The target is a TetR/AcrR family transcriptional regulator from Actinomycetes.

Target sequence: MSTDEHTSRVNASRRQSRARVITMARILLPTWDGSLPALTAELRREAGLTDGAFRTLFPGDRDLLHAVDHELLEECAQRVRSAAESFDPQAHPGEAPEVAISAALAQARPLDWSSLTIRLRERQLAASTGARSEDVIESERAFLPALLEAFELLLSRIGRRFEWQPALGVRVVILTYERSFESWIASGGNEKSFPESSYVRHTLPALLLGVSRPQD

Starting minibinder: PPNLTPAERARAQAAREVREFRPLLRQLVEDLREYGADPEDVRVVAARATRSFFSSVRAFLRRQ

Predicted structure:
Amino acid sequence: MSTDEHTSRVNASRRQSRARVITMARILLPTWDGSLPALTAELRREAGLTDGAFRTLFPGDRDLLHAVDHELLEECAQRVRSAAESFDPQAHPGEAPEVAISAALAQARPLDWSSLTIRLRERQLAASTGARSEDVIESERAFLPALLEAFELLLSRIGRRFEWQPALGVRVVILTYERSFESWIASGGNEKSFPESSYVRHTLPALLLGVSRPQD
Amino acid sequence: PPNLTPAERARAQAAREVREFRPLLRQLVEDLREYGADPEDVRVVAARATRSFFSSVRAFLRRQ
Repeated sequence: MSTDEHTSRVNASRRQSRARVITMARILLPTWDGSLPALTAELRREAGLTDGAFRTLFPGDRDLLHAVDHELLEECAQRVRSAAESFDPQAHPGEAPEVAISAALAQARPLDWSSLTIRLRERQLAASTGARSEDVIESERAFLPALLEAFELLLSRIGRRFEWQPALGVRVVILTYERSFESWIASGGNEKSFPESSYVRHTLPALLLGVSRPQD
Repeated sequence: PPNLTPAERARAQAAREVREFRPLLRQLVEDLREYGADPEDVRVVAARATRSFFSSVRAFLRRQ
């Protein structure tokens, strides 16, 4: 086996192991009530990895959480982009802009129940480890261009664009979506009805309008 | 209460949404600050969000 073939096989094996760990983490996180070190130990055991092999994939416990977030935010951008591409402004003739935005958000489900639950659990785990905001900001900055592109496309379908500081506008939308979900669950709401909540129908559209302007 | 008129129901809904919005906005401001956003930009976004939200509430009440 050539050196190039060996390197390629090792890299493919690492990618497969990494993907397997991330998949298992997404399954465990929604109901995990232990510590972050305990979670990584369980993931290492379930994946059949030595401690050294696991740390090659995820040098620190925060790297695992960043990898999960990376996947969720990429899926978020894809959902928003898909909704924007299929959005028919003529389906809402004469309606206020917030109604169109509400319909698009309900269709897109930028963060579905699984993603929202995982991210809520991660914030709880991060608080218990003393993780700093800088680590979270660095991770999300890598995906901001994809999210910005997707939300700009969505806004353009209703004749709007982000006002100033588009990166801040996107962050406002994502953070508010997550916090609204927390409030919805805390009030006894369920996944099926969240898109119909006042948060998705009124609050989020109002915020999106507040950080955007007519395109011309 | 089960005897509310449509106008009274609309006002009650608006009041609930205002009650829910304020802590949400506070949390948003804190999150943005933790992410290192410029304090002036956070103030501007919060003001814009608030203005837009209450404009939406007024429009809802007019339609009822």

Nothing here has been tested at the bench: every structure and every effect on binding is a model's prediction.

## Variant 1: positions 21, 35 and 37

We begin with F21→L/Y35→A/A37→M, which is expected to hurt badly. In the starting design, our first incumbent, F21 rests on the target's L207, Y35 lies against V136, I137, R171 and L175, and loop residue A37 grazes L168. The variant cannot be placed reliably. Losing two aromatic rings may be responsible, but the substitutions cannot be judged separately.

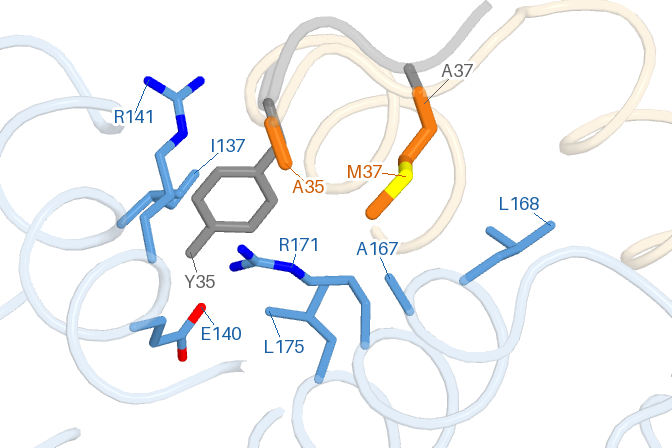
Y35→A/A37→M near the target's I137, L168, R171 and L175, with old side chains gray, new ones orange and target residues blue. Dashes in these pictures mark polar contacts in a single prediction; the description keeps to bonds found in a majority of the models.

## Variant 2: position 27

With Q27→M, the modelled interaction gets weaker. Methionine leans on the target's R179, as glutamine did. However, the binder's D31 switches its salt bridge from R179 to R171, and E17 loses a hydrogen bond to the target's H202. These shifts offer no clear explanation.

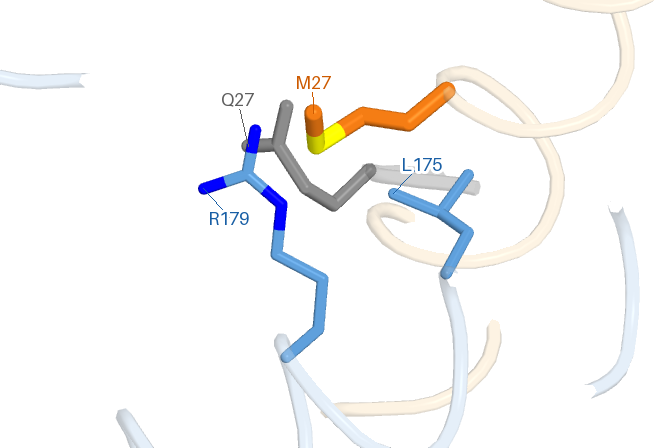
Q27→M beside the target's L175 and R179.

## Variant 3: positions 52 and 63

S52→A/R63→P ranks far worse. On helix 2, the S52 hydroxyl bonds to the backbone of the target's A206, whereas alanine merely touches that residue. R63 only brushes the target's E98, and proline makes no lasting contact. Either the missing bond or proline's tendency to disrupt helices could be at fault.

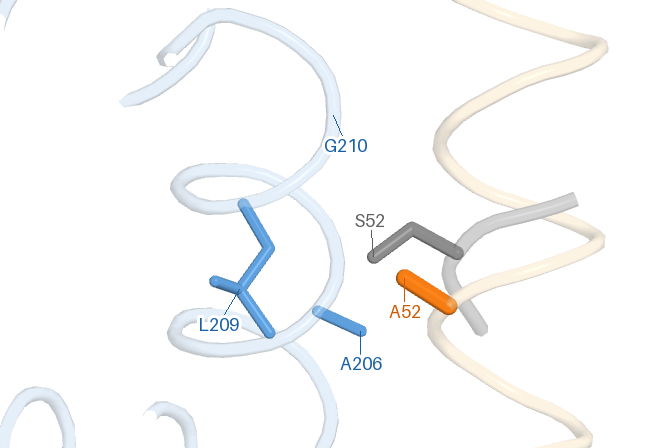
S52→A beside the target's A206, L209 and G210.

## Variant 4: position 52

On its own, S52→V is expected to reduce affinity. Valine meets the target's A206 and L209 but cannot form serine's hydrogen bond. With both replacements, the likely lesson is that nonpolar contact does not make up for the hydroxyl.

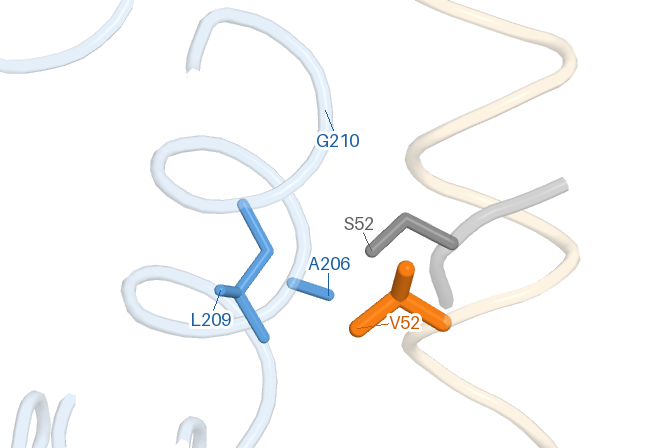
S52→V against the target's A206 and L209.

## Variant 5: positions 20, 31 and 34

By the model, E20→V/D31→Q/E34→Q is much less likely to bind. In the incumbent, E20 hydrogen-bonds to the target's S198, D31 pairs with R179, and E34 has a backbone-mediated bond to S133. The variant finds no convincing placement. Stripping these negative charges from helix 1 plausibly costs it polar anchors.

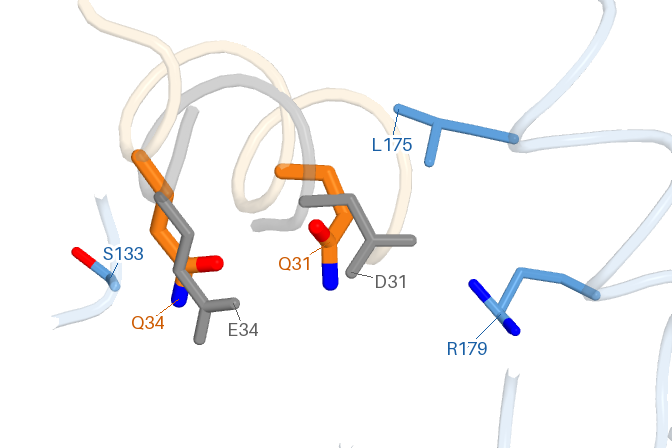
D31→Q/E34→Q near the target's S133, L175 and R179.

## Variant 6: positions 24, 34 and 48

Next is L24→I/E34→Q/R48→W, and it ranks far below the incumbent. L24 normally nestles among the target's T176, R179 and Y199, E34 bonds to S133, and R48 forms a salt bridge with E163 beside W164. Tryptophan cannot supply that charge, and isoleucine branches differently from leucine. With no dependable complex to inspect, the cause stays open.

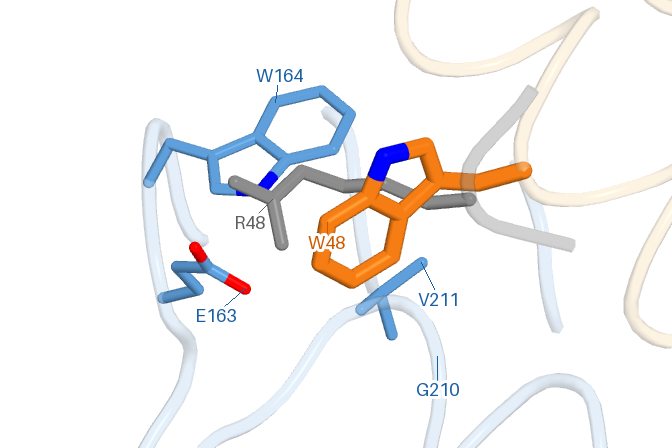
R48→W near the target's E163, W164, G210 and V211.

## Variant 7: position 17

E17→D is expected to enhance affinity. Glutamate touches the target's S198 and hydrogen-bonds to H202. The shorter aspartate bonds to S198 instead, as the binder's Q13 now does too. A shorter reach seems to suit this serine's hydroxyl. This variant becomes the incumbent.

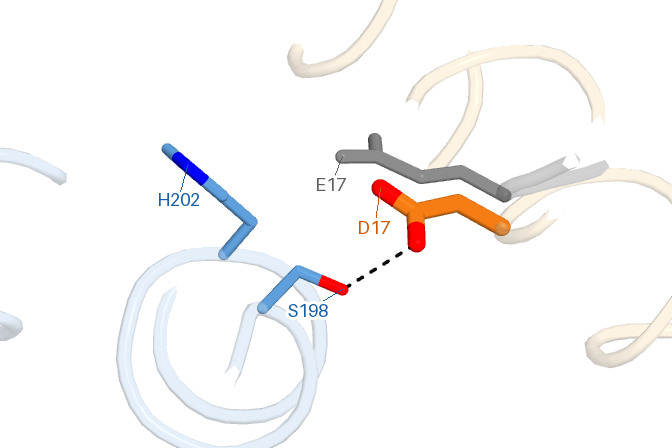
E17→D beside the target's S198 and H202.

## Variant 8: positions 27, 28 and 34

Adding Q27→W/L28→V/E34→R strengthens the modelled interaction. Tryptophan keeps glutamine's contact with the target's R179 and also covers L175. Position 28 still meets L175 but trades V172 for T176, while position 34 is peripheral before and after. A broad ring could suit the neighbouring leucine and arginine, though no substitution is tested alone. All three carry forward.

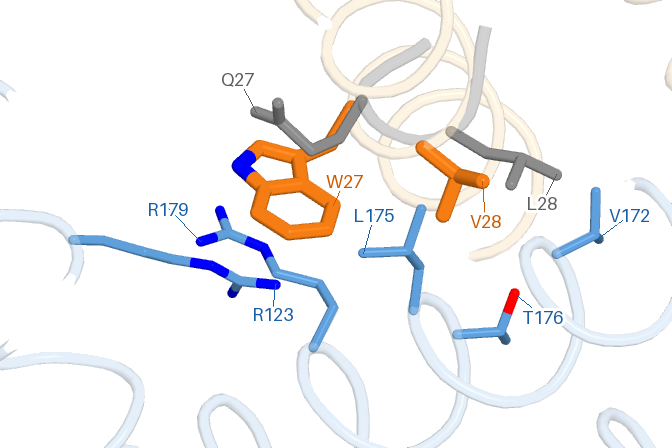
Q27→W/L28→V near the target's V172, L175, T176 and R179.

## Variant 9: position 35

Y35→W ranks worse. In the current incumbent, tyrosine lies by the target's S133 and V136, with a backbone-mediated bond to R171. Tryptophan reaches further, to residues including I137, R141, L144 and L168. Meanwhile, the binder's V28 leaves the target's T176, and S56 loses a hydrogen bond to E98. The larger ring may gain local contact at the expense of fit elsewhere.

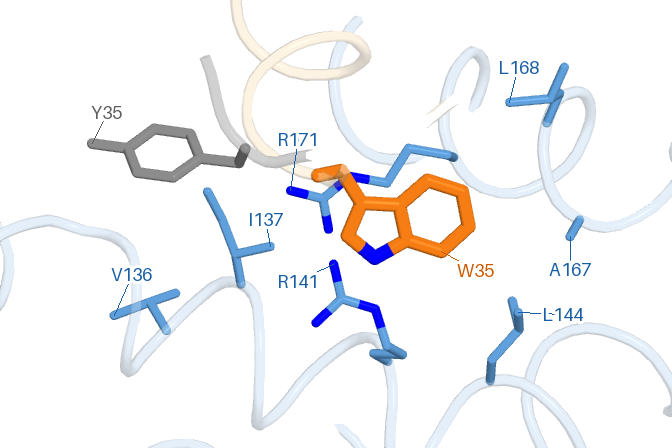
Y35→W among the target's I137, R141, L144, L168 and R171.

## Variant 10: positions 20, 24 and 44

For E20→Y/L24→Q/V44→W, the modelled interaction weakens sharply. E20's hydrogen bond to the target's Y199 gives way to a glancing contact, and glutamine only skims T176 and Y199, where leucine sat snugly. Tryptophan extends valine's contact with the target's W164 to E163 and V211. That gain apparently cannot offset the loosening of helix 1.

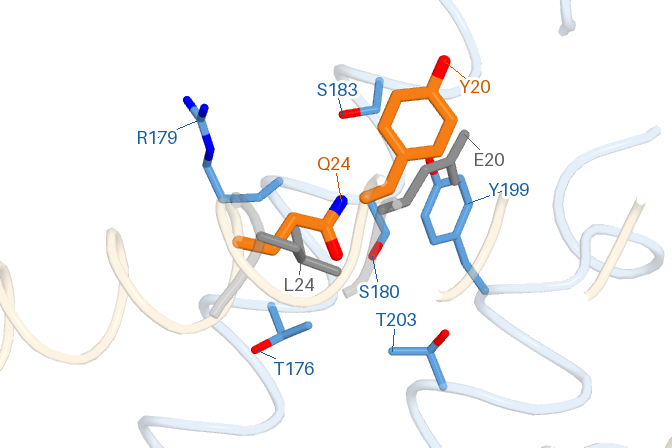
E20→Y/L24→Q near the target's T176, S180 and Y199.

## Variant 11: positions 49 and 56

A49→L/S56→H is expected to help. Alanine hardly reaches the target's L207, but leucine settles against both L207 and V172. Histidine preserves serine's hydrogen bond to the target's E98, adds one to H202, and rests against A206. Both larger side chains appear to fill available space with suitable chemistry, so the credit cannot be divided. The pair joins the incumbent.

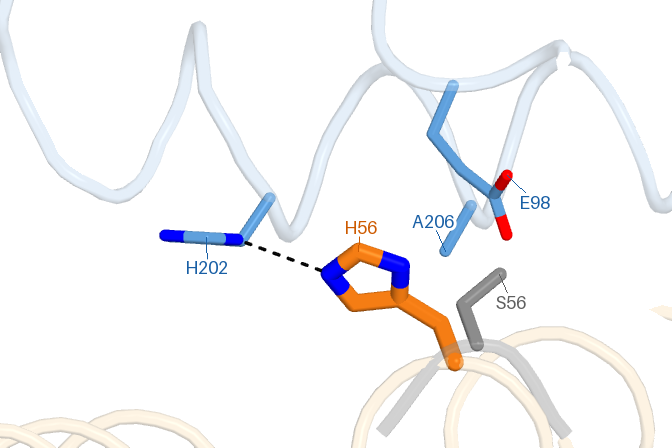
S56→H beside the target's E98, H202 and A206.

## Variant 12: positions 20, 35 and 56

E20→H/Y35→R/H56→A is much less likely to bind, by the model. Position 20 moves its hydrogen bond from the target's Y199 to S198, which loses its bond to the binder's D17. Arginine pairs with the target's E140, but gives up tyrosine's contact with L168 and brings positive charge close to R171. Alanine abandons histidine's bonds to E98 and H202. Each could contribute.

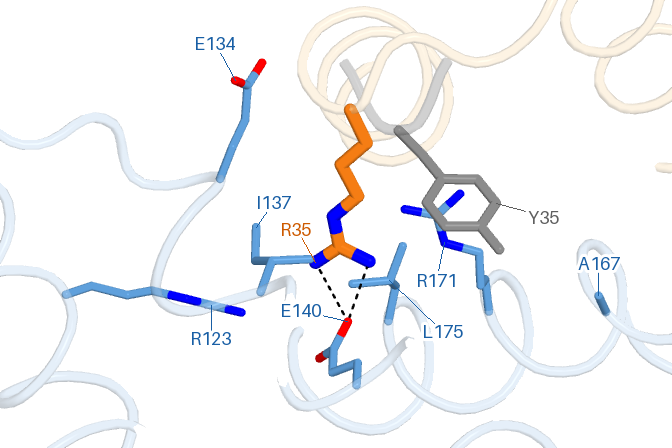
Y35→R near the target's I137, E140 and R171.

## Variant 13: positions 20 and 35

E20→Q/Y35→R is expected to reduce affinity. Glutamine also bonds to the target's S198 rather than Y199, and the binder's Q13 and D17 lose their hold on that serine. Arginine again finds the target's E140, but probably meets repulsion from R123 and R171. The drop is smaller than in variant 12, hinting that the binder's H56 matters, although position 20 differs too.

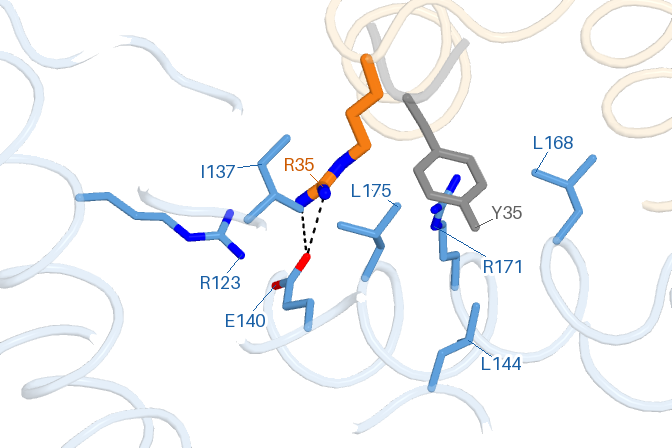
Y35→R near the target's R123, I137, E140 and R171.

## Variant 14: positions 32 and 41

With L32→I/D41→H, the design ranks far worse. Position 32 shifts from the target's R171 and V172 to L168, while histidine adds W164 to aspartate's contact with L168. The binder's E20 loses Y199, and R48 approaches the target's like-charged R160. This suggests that the binder sits less favorably overall.

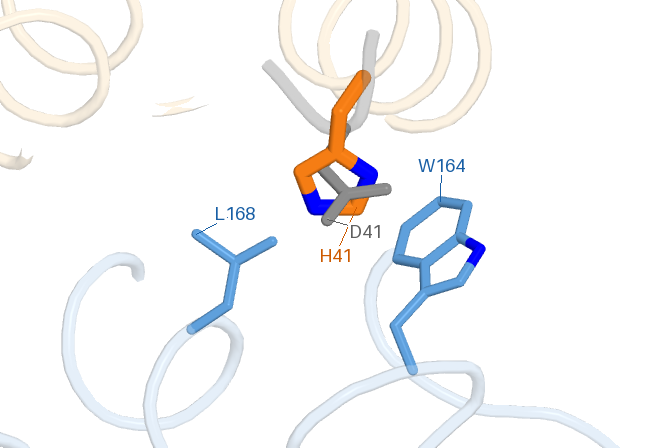
D41→H beside the target's W164 and L168.

## Variant 15: positions 32 and 41

L32→R/D41→Y is expected to hurt considerably. Arginine trades leucine's contact with the target's V172 for L168 and places its charge near R171. Tyrosine, like histidine before it, meets W164 and L168, and the binder's E20 again loses Y199. Since both variants change both positions, the cost could lie in replacing leucine, putting a ring at 41, or both.

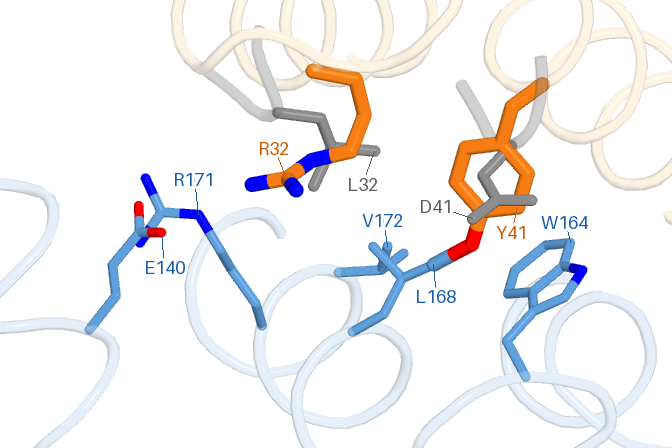
L32→R/D41→Y near the target's W164, L168, R171 and V172.

## What the target asks of a binder

The best design is variant 11, which carries E17→D/Q27→W/L28→V/E34→R/A49→L/S56→H. It ranks far better than the start, and its predicted interface is confident.

Final sequence: PPNLTPAERARAQAARDVREFRPLLRWVVEDLRRYGADPEDVRVVAARLTRSFFSHVRAFLRRQ

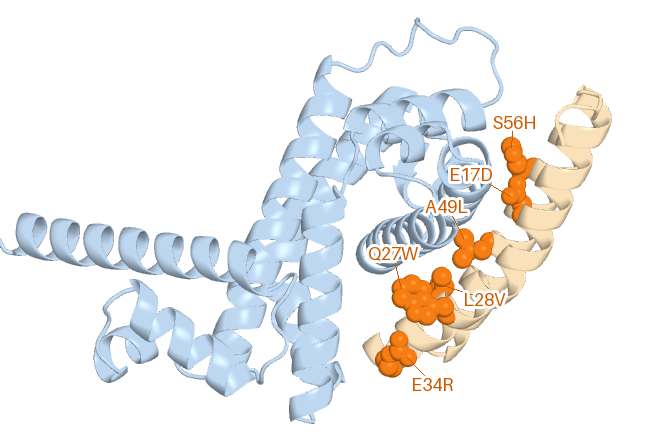
The final complex, with the target pale blue, the binder pale orange and side chains that differ from the start as orange spheres.

On helix 1, the predictions favor polar side chains facing the target's S198 and Y199: the binder's Q13, a short acid at 17, and E20. Further along, they favor L24 against the target's T176 and R179, W27 over L175 and R179, D31 paired with R171, L32 against V172, and Y35 among I137, L168 and R171.

On helix 2, they favor valines at 44 and 45 against the target's W164, R48 paired with E163, and leucine at 49 against V172 and L207. Position 52 seems to need a small hydroxyl for the target's backbone at A206 and G210. H56 links the target's E98 and H202, with the binder's F60 also resting on H202.

The predictions argue against methionine at 27, a nonpolar residue at 52 and tryptophan at 35. More tentatively, because these changes come in groups, they disfavor replacing E20, L24 or L32, placing rings at 41, and putting positive charge near the target's R171.